Side-chain changes in a nanobody against SpoVG

The starting design was a 125-residue nanobody modelled against the putative septation protein SpoVG from Eubacteriales. Everything said here about binding, structures and outcomes alike, came from computational prediction and was not measured.

Target sequence: MNITDIRIRRIYQDTRLKALVSITVDNDLAVHDIKVIEGPERLFVAMPSRREESGTFRDIVHPITPEARQLLEGMILQKYEEHLALLEEEAEQEHRQS

Starting design: EVQLVESGGGVVQPGGSLRLSCAASGFTYKYYVDYWYRQAAGIERELIAAITSLGLTNYVDSVKGRFTISRDNSENTMYLQMNSLRAEDTGLYYCARGSLFPRRSGGRPTVETSWGQGTLVTVSS

Computed backbone of the complex, before any changes:
């Protein structure tokens, strides 16, 4: 399994939901509605889910091996941090022009 | 904290091969992802390959089939075997490790990433 693209679709402020993410697997399969969420001690990645009749949520797409979970979470969180760093640089440049 | 040192860069002709090493030392958390990045002059640093602490690999299309990332856990060393090198592969190659344990910076959780200083690869006739 090869993650061939990771896109940060939206960044949120003042909420535990920090980002909406899409990935492409093997250039063939897109997975949307992946979320970066601020937990009590760490950021974590939430996979797409649906609400069941009981009111609980169940993932509809998720890694099934520990190594795939490491790859997916690690690469998404790395991309998120890179994206934030880029946005901070752009904001600093705009302030210097103001 | 982990320290990373790259080695193995050099000058090679197009079509040639080169093997990069990234030796890790210091504290190592059980779960991490190791990366190779490269940076050509005037361009932003590009992720090219990844390997998890459990051995799963990932490649970008431009290097897939030509480059192989691997790890030797007994030596705490990651490798990048680069074959069929092209002029566009020229650049400064960095290794990085993203540790998957919690860390707070400025009051927010973050992924902790350590970087090497880079090793230069030049592909020229």
């Amino acid at each position: 399994m090869n993650i061939t693209d990771i896109r940060i679709r939206r960044i949120y402020q003042d909420t535990r939901l920090k980002a909406l993410v899409s990935i492409t697997v093997d250039n063939d399969l897109a997975v949307h509605d992946i979320k970066v969420i601020e937990g009590p001690e760490r950021l974590f990645v939430a996979m797409p889910s649906r609400r069941e009749e009981s009111g609980t949520f169940r993932d509809i797409v998720h890694p099934i091996t520990p190594e795939a979970r490491q790859l997916l979470e690690g690469m998404i969180l790395q991309k998120y941090e890179e994206h934030l760093a880029l946005l901070e640089e752009e904001a600093e440049q705009e302030h210097r022009q103001s | 904290e982990v320290q990373l040192v790259e080695s193995g860069g050099g000058v090679v002709q197009p079509g040639g091969s080169l093997r990069l090493s990234c030796a890790a030392s210091g504290f190592t958390y059980k779960y991490y992802v190791d990366y190779w990045y490269r940076q050509a002059a005037g361009i932003e640093r590009e992720l090219i390959a990844a390997i998890t602490s459990l051995g799963l690999t990932n490649y970008v299309d431009s290097v897939k089939g030509r480059f192989t990332i691997s790890r030797d856990n007994s030596e705490n060393t990651m490798y990048l075997q680069m074959n069929s090198l092209r002029a566009e592969d020229t650049g400064l190659y960095y290794c990085a490790r993203g540790s998957l344990f919690p860390r707070r910076s400025g009051g927010r959780p973050t992924v902790e990433t350590s970087w090497g200083q880079g090793t230069l690869v030049t592909v020229s006739s």

Residues were numbered sequentially along each chain, not by an antibody scheme. The nanobody lay along the target's helical stretch from Pro66 to Glu82. Its CDR2 covered one end, around target Gln70 and Leu71, and reached the target's N-terminus. Binder Val33 and Tyr35 in CDR1 sat over target Gly74, while framework Tyr37 hydrogen bonded to target Gln78 and Glu82. CDR3 touched target Leu77 and Gln78 as well as the segment from Glu38 to Leu43. Each trial was made on the best design so far, called the reference, and compared with it.

Trial 1 changed binder Val111, a CDR3 residue resting against target Leu77, to Pro. The change was expected to reduce affinity greatly, and no reliable binding pose emerged. Proline restricts the backbone and removes an amide hydrogen, which the loop as it then stood may have accommodated poorly.

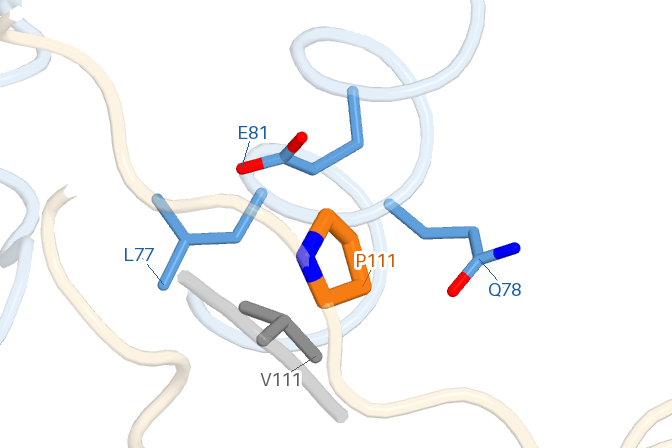
Val111 to Pro, laid onto the reference pose near target Leu77, Gln78 and Glu81, with the old side chain gray, the new one orange and target residues blue. Each close-up shows one of several predicted models, with close polar atoms joined by dashes; some don't hold up in repeat predictions, and the text doesn't count them.

In trial 2, binder Thr113 went to Ser. The threonine had both hydrogen bonded to target Gln78 and lain against it. A large reduction in affinity was expected, and the variant could not be placed with confidence. Serine keeps the hydroxyl, so the missing methyl group may have supplied packing or held that hydroxyl in position.

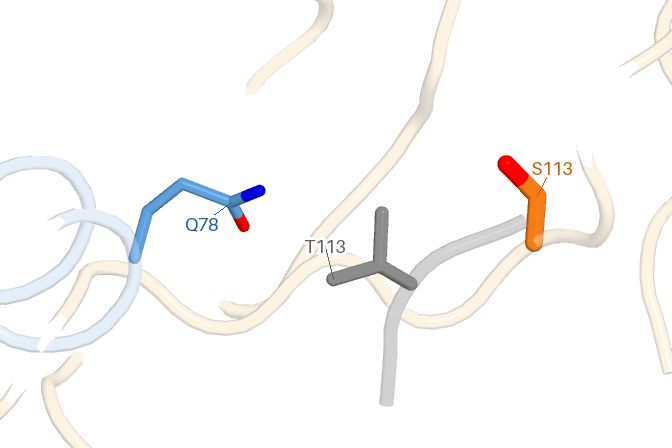
Thr113 to Ser on the reference pose, beside target Gln78.

Trial 3 took binder Pro109, which touched target Glu38, Glu41, Arg42 and Leu43, to Phe. Affinity was expected to stay about the same, and the change was not kept. The phenylalanine lay instead against target Arg69 and Gln70, its backbone hydrogen bonded to Glu73. Binder Arg103 met target Phe44, and binder Arg108 and Glu112 formed salt bridges with target Asp59 and Arg42, respectively, while binder Ser53 lost its backbone bond to Gln70. CDR3 seemed to have traded one arrangement for another of similar worth.

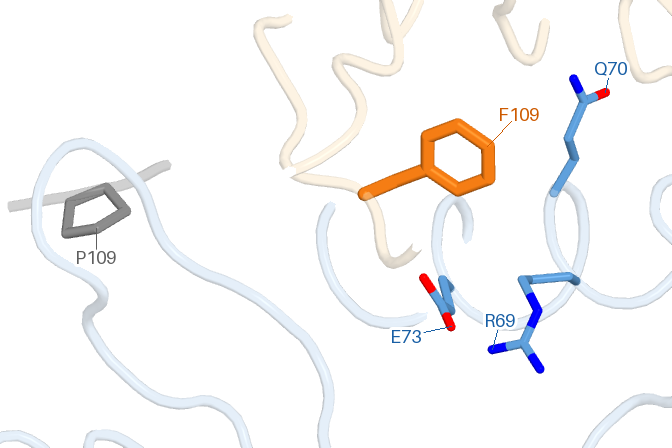
Pro109 to Phe, with the old binder laid onto the new pose, near target Arg69, Gln70 and Glu73.

Binder Leu56 in CDR2 nestled against target Glu67, Ala68 and Leu71, and trial 4 changed it to Phe. This was expected to reduce affinity sharply. No dependable pose was found, perhaps because a rigid ring could not fit where the branched leucine met the helix.

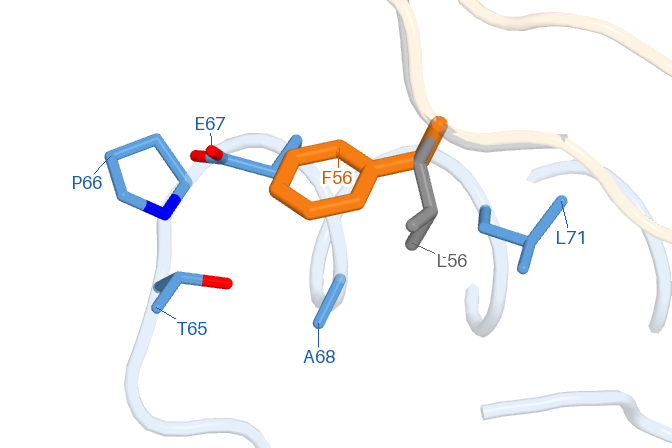
Leu56 to Phe on the reference pose, near target Glu67, Ala68 and Leu71.

Trial 5 changed binder Asn58 to Asp. The asparagine had contacted target Asn2, Ile3, Leu71 and Met75 and hydrogen bonded to the Ile3 backbone. Expected affinity fell steeply, and the pose became uncertain. Aspartate has nearly the same shape, but its side chain cannot donate a hydrogen bond, and its charge probably suited this largely nonpolar patch poorly.

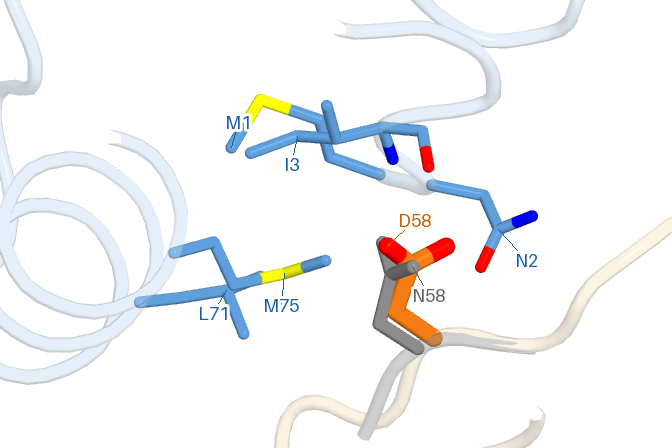
Asn58 to Asp on the reference pose, among target Asn2, Ile3, Leu71 and Met75.

Trial 6 returned to binder Leu56, against target Glu67, Ala68 and Leu71, and made it Tyr. Affinity was expected to be much reduced, with no trustworthy placement of the binder. Phe and Tyr had now fared alike, which pointed to the size or shape of the ring more than to the hydroxyl.

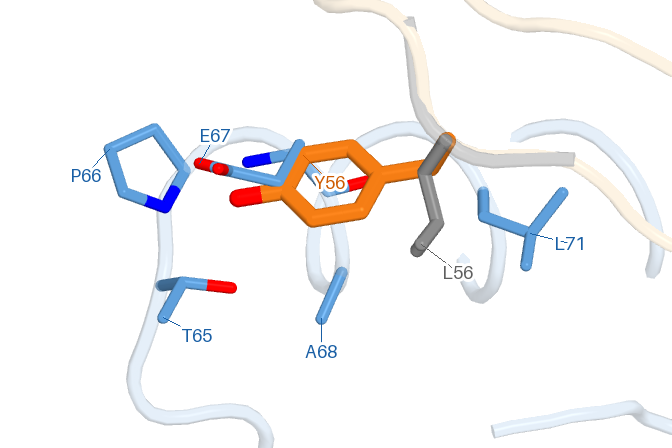
Leu56 to Tyr on the reference pose, near target Glu67, Ala68 and Leu71.

In trial 7, binder Val111, the neighbor of target Leu77, became Asp. The change was expected to reduce affinity greatly and left the pose unresolved. A carboxylate would make a poor partner for leucine and might also have been repelled by nearby target Glu81.

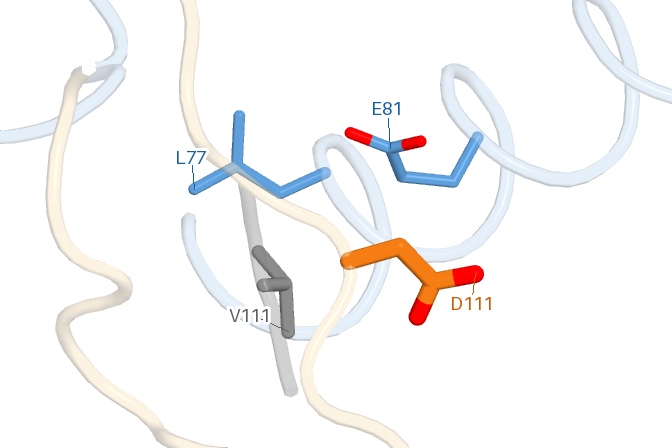
Val111 to Asp on the reference pose, beside target Leu77 and Glu81.

Trial 8 changed binder Arg108, a CDR3 residue with no consistent target contact, to Gln. A large loss of affinity was expected, and no reliable complex was obtained. The contacts did not explain this, though an effect on loop shape or overall charge was possible.

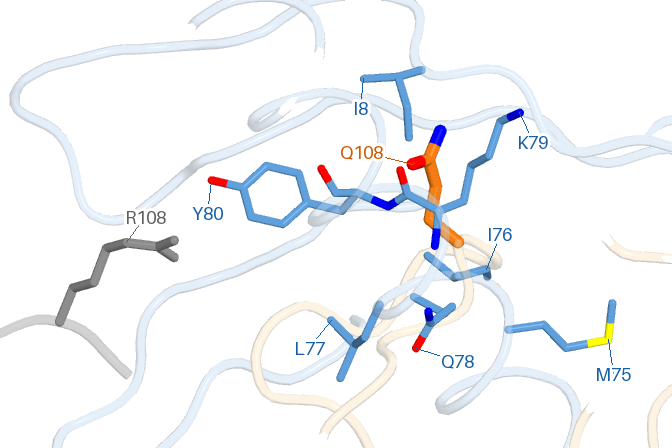
Arg108 to Gln on the reference pose, with target Ile8 and Met75 through Tyr80.

Binder Tyr31 in CDR1 only grazed target Gln70, and trial 9 changed it to Asp. This was expected to enhance affinity, and the variant became the reference. Asp31 hydrogen bonded to Gln70, a residue already engaged by CDR2. A short hydrogen bond acceptor probably matched the glutamine's amide better than the bulky ring had.

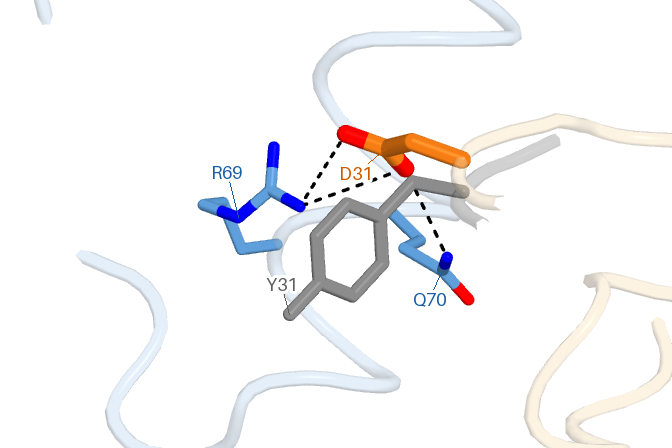
Tyr31 to Asp, beside target Arg69 and Gln70.

Trial 10, on the design carrying Asp31, changed binder Phe101 to Gly. The phenylalanine had made only light contact with target Arg42. Affinity was expected to be greatly enhanced, and this variant became the reference in turn. Gly101 itself still only brushed Arg42, but its neighbors gained contacts. Binder Leu100 formed a backbone hydrogen bond to target Arg42 and settled against Gln70, and binder Arg104 bonded to the backbone of target Pro40. Removing the ring, or adding glycine's flexibility, likely let CDR3 fit the target more closely.

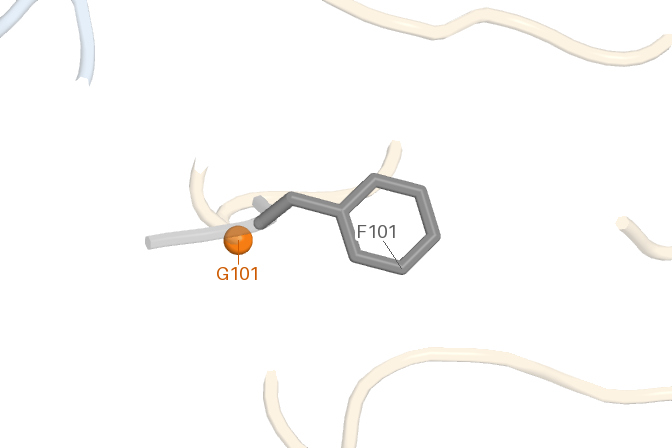
Phe101 to Gly, with no target residue near enough to be drawn.

With Asp31 and Gly101 in place, trial 11 changed binder Leu100 to Arg. The leucine had lain against target Gln70, with its backbone bonded to Arg42. The result was a large expected reduction in affinity. Arg100 formed a salt bridge with target Glu73, bonded to the Leu43 backbone and touched Leu77, but it also pressed against the like-charged Arg42. Binder Asp31 gained a salt bridge to Arg42, while binder Pro102, Arg104 and Val111 lost contacts with target Glu41, Pro40 and Glu81, respectively. Repulsion and a disturbed loop apparently outweighed the new salt bridges.

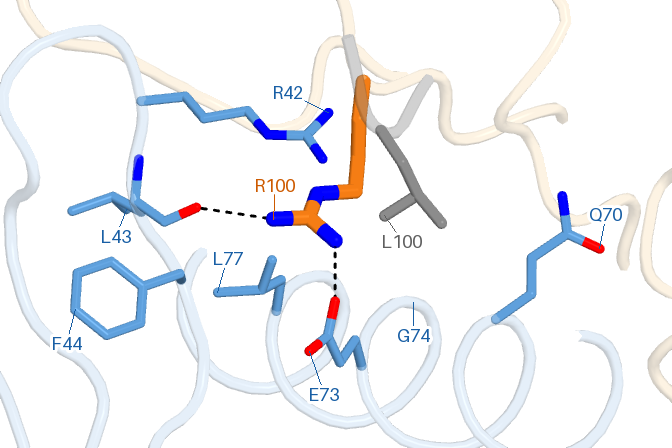
Leu100 to Arg, among target Arg42, Leu43, Gln70, Glu73 and Leu77.

Trial 12 took binder Pro102, which rested on target Glu41, to Leu. The change was expected to reduce affinity. The leucine only skimmed Glu41 and Arg42, binder Arg103 lost its backbone pairing with Glu41, and binder Leu100 no longer lay against target Gln70. Proline's rigidity may have held this part of the loop in register.

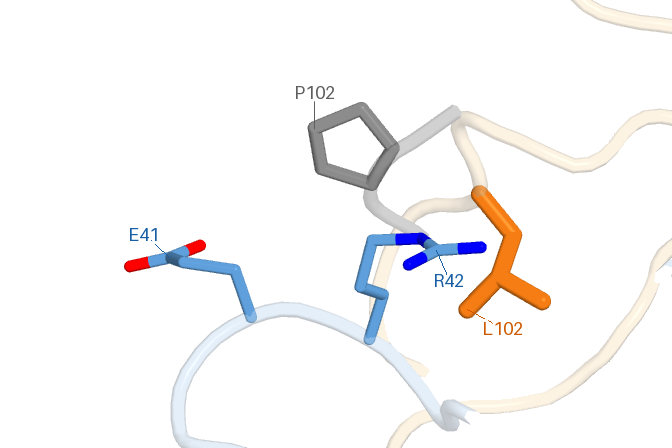
Pro102 to Leu, beside target Glu41 and Arg42.

In trial 13, binder Gly98, in faint contact with target Gln78, became Lys. Affinity was expected to drop sharply, and the binding pose was uncertain. There may have been no room for a long, charged side chain at the base of CDR3.

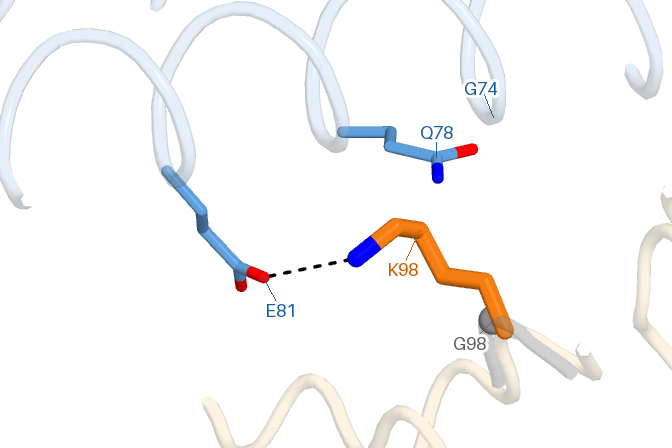
Gly98 to Lys, near target Gly74, Gln78 and Glu81.

Binder Tyr35 hydrogen bonded to the backbone of target Gly74 and leaned on Gln78, and trial 14 changed it to Arg. This was expected to reduce affinity severely, and no convincing pose remained. Arginine can donate hydrogen bonds too, but its flexible chain probably could not replace a ring that both packed on the helix and positioned a hydroxyl.

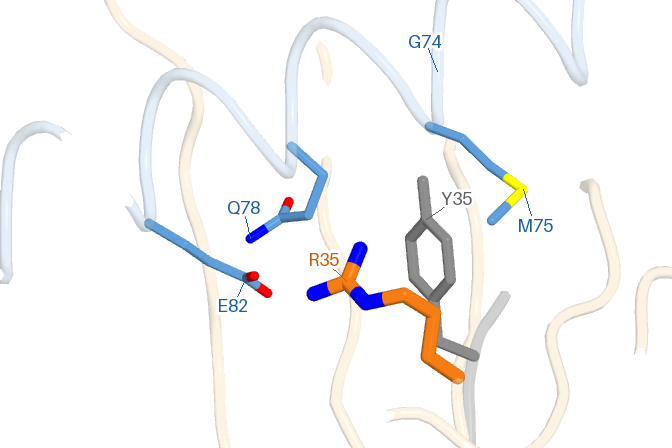
Tyr35 to Arg, near target Gly74, Met75, Gln78 and Glu82.

Trial 15 applied Val111 to Pro to the current reference, where this binder valine touched target Leu77 and Glu81 and made a backbone hydrogen bond to Glu81. Expected affinity was essentially unchanged, and valine was retained. Proline kept the packing on both residues but not the hydrogen bond, and binder Arg104 lost its bond to target Pro40. The contrast with trial 1 suggested that the interface with Asp31 and Gly101 could absorb a change that the starting one could not.

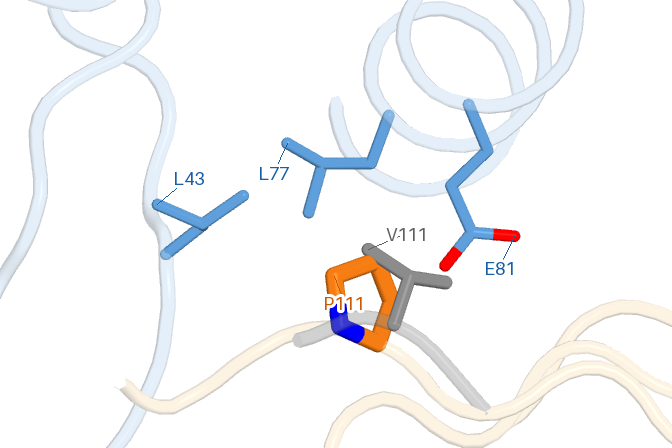
Val111 to Pro, near target Leu43, Leu77 and Glu81.

Trial 16 changed binder Asn58, set among target Asn2, Ile3, Leu71 and Met75, to Trp. The change was expected to leave affinity about level and was not carried forward. Tryptophan preserved the hydrogen bond to the Ile3 backbone and the packing on Leu71 and Met75. Binder Tyr59, Asp61 and Val111 lost hydrogen bonds to target Asn2, Asn27 and Glu81, respectively. Taken with trial 5, this suggested that a neutral hydrogen bond donor mattered more here than size.

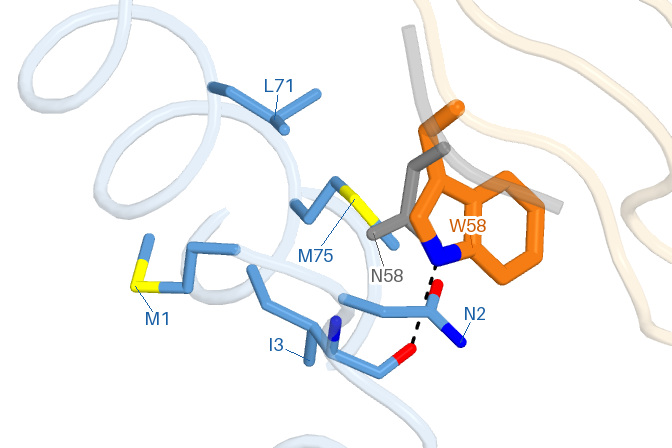
Asn58 to Trp, among target Asn2, Ile3, Leu71 and Met75.

In trial 17, binder Thr52 went to Glu. The threonine had sat against target Gln70 and Leu71, hydrogen bonding to the former. Much lower affinity was expected, and the binder could not be reliably positioned. A longer, charged side chain probably crowded the close approach of CDR2 to the helix.

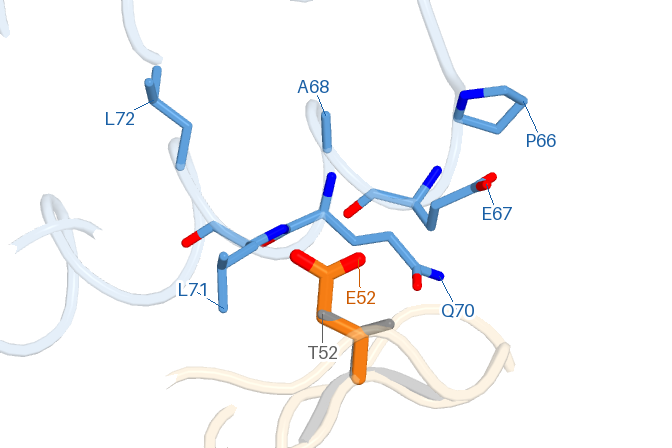
Thr52 to Glu on the reference pose, near target Glu67, Gln70 and Leu71.

Trial 18 changed binder Val33, by now only lightly touching target Gln70 and Gly74, to Arg. This was expected to reduce affinity greatly and gave no dependable pose. Light contact need not mean spare room, and arginine was likely too large for the space facing the helix.

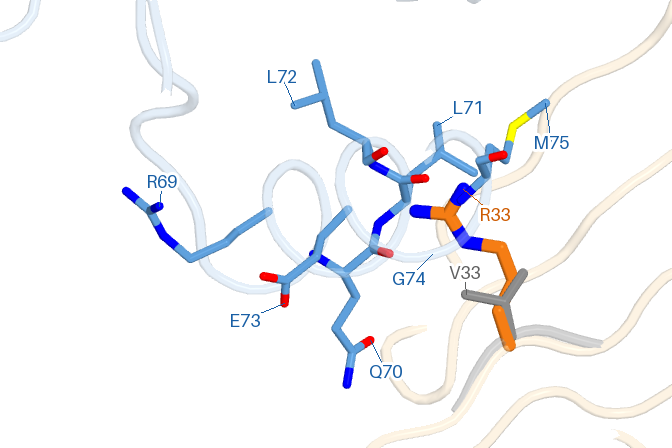
Val33 to Arg on the reference pose, with target Arg69 through Met75.

Binder Ser53 hydrogen bonded to target Gln70, and trial 19 changed it to Thr. Affinity was expected to be reduced, so the serine stayed. Thr53 bonded to Gln70 through both side chain and backbone, and binder Ala50 and Leu100 gained packing on target Met75 and Gly74, respectively. However, binder Leu54 lost its backbone bond to Gln70, and binder Arg104 its bond to target Pro40. The added methyl may have shifted the loops, though the contacts alone did not explain the net loss.

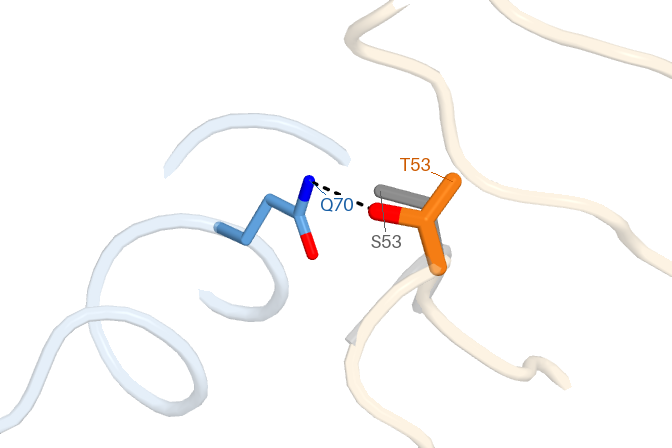
Ser53 to Thr, beside target Gln70.

The best design overall was that of trial 10, which carried Tyr31 to Asp and Phe101 to Gly. Together these changes were expected to enhance affinity greatly over the start, and the interface was predicted with confidence.

Final design: EVQLVESGGGVVQPGGSLRLSCAASGFTYKDYVDYWYRQAAGIERELIAAITSLGLTNYVDSVKGRFTISRDNSENTMYLQMNSLRAEDTGLYYCARGSLGPRRSGGRPTVETSWGQGTLVTVSS

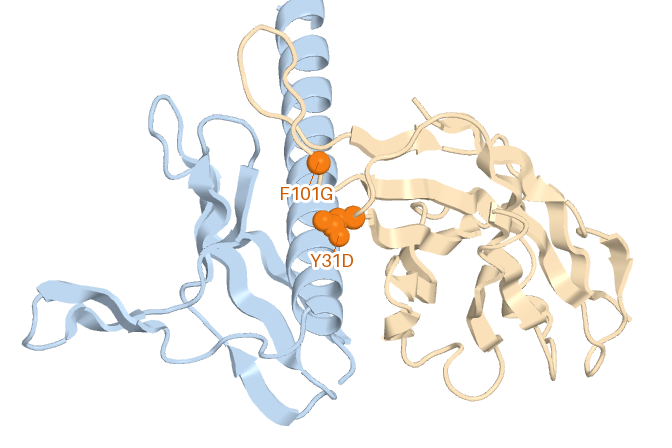
The whole final complex, with the target pale blue, the binder pale orange and the side chains that differ from the start as orange spheres.

The predictions favored a binder that fitted closely along the target helix and surrounded target Gln70 with small polar side chains, namely Asp31, Thr52 and Ser53. Beside them, binder Leu54 and Leu56 supplied aliphatic packing at the start of the helix. Binder position 58 called for a neutral donor, Asn or Trp, able to reach the target's Ile3 backbone while covering Leu71 and Met75. Farther along, binder Tyr35 and Thr113 engaged target Gln78, as did the untested Tyr37, and a compact nonpolar residue at binder position 111 suited target Leu77.

In CDR3, the predictions favored Gly101 between Leu100 and Pro102, an arrangement that let the loop meet target Pro40, Glu41 and Arg42 through hydrogen bonds involving backbone atoms. They disfavored aromatic rings at binder position 56, negative charge at 52, 58 or 111, and long positive side chains at 33, 35, 98 or 100. Even adding a methyl at 53 or removing one at 113 reduced expected affinity, as did changing Arg108 to Gln. Both predicted gains came from replacing large aromatic residues that made little contact with the target, whereas no change to a well-engaged residue was expected to enhance affinity.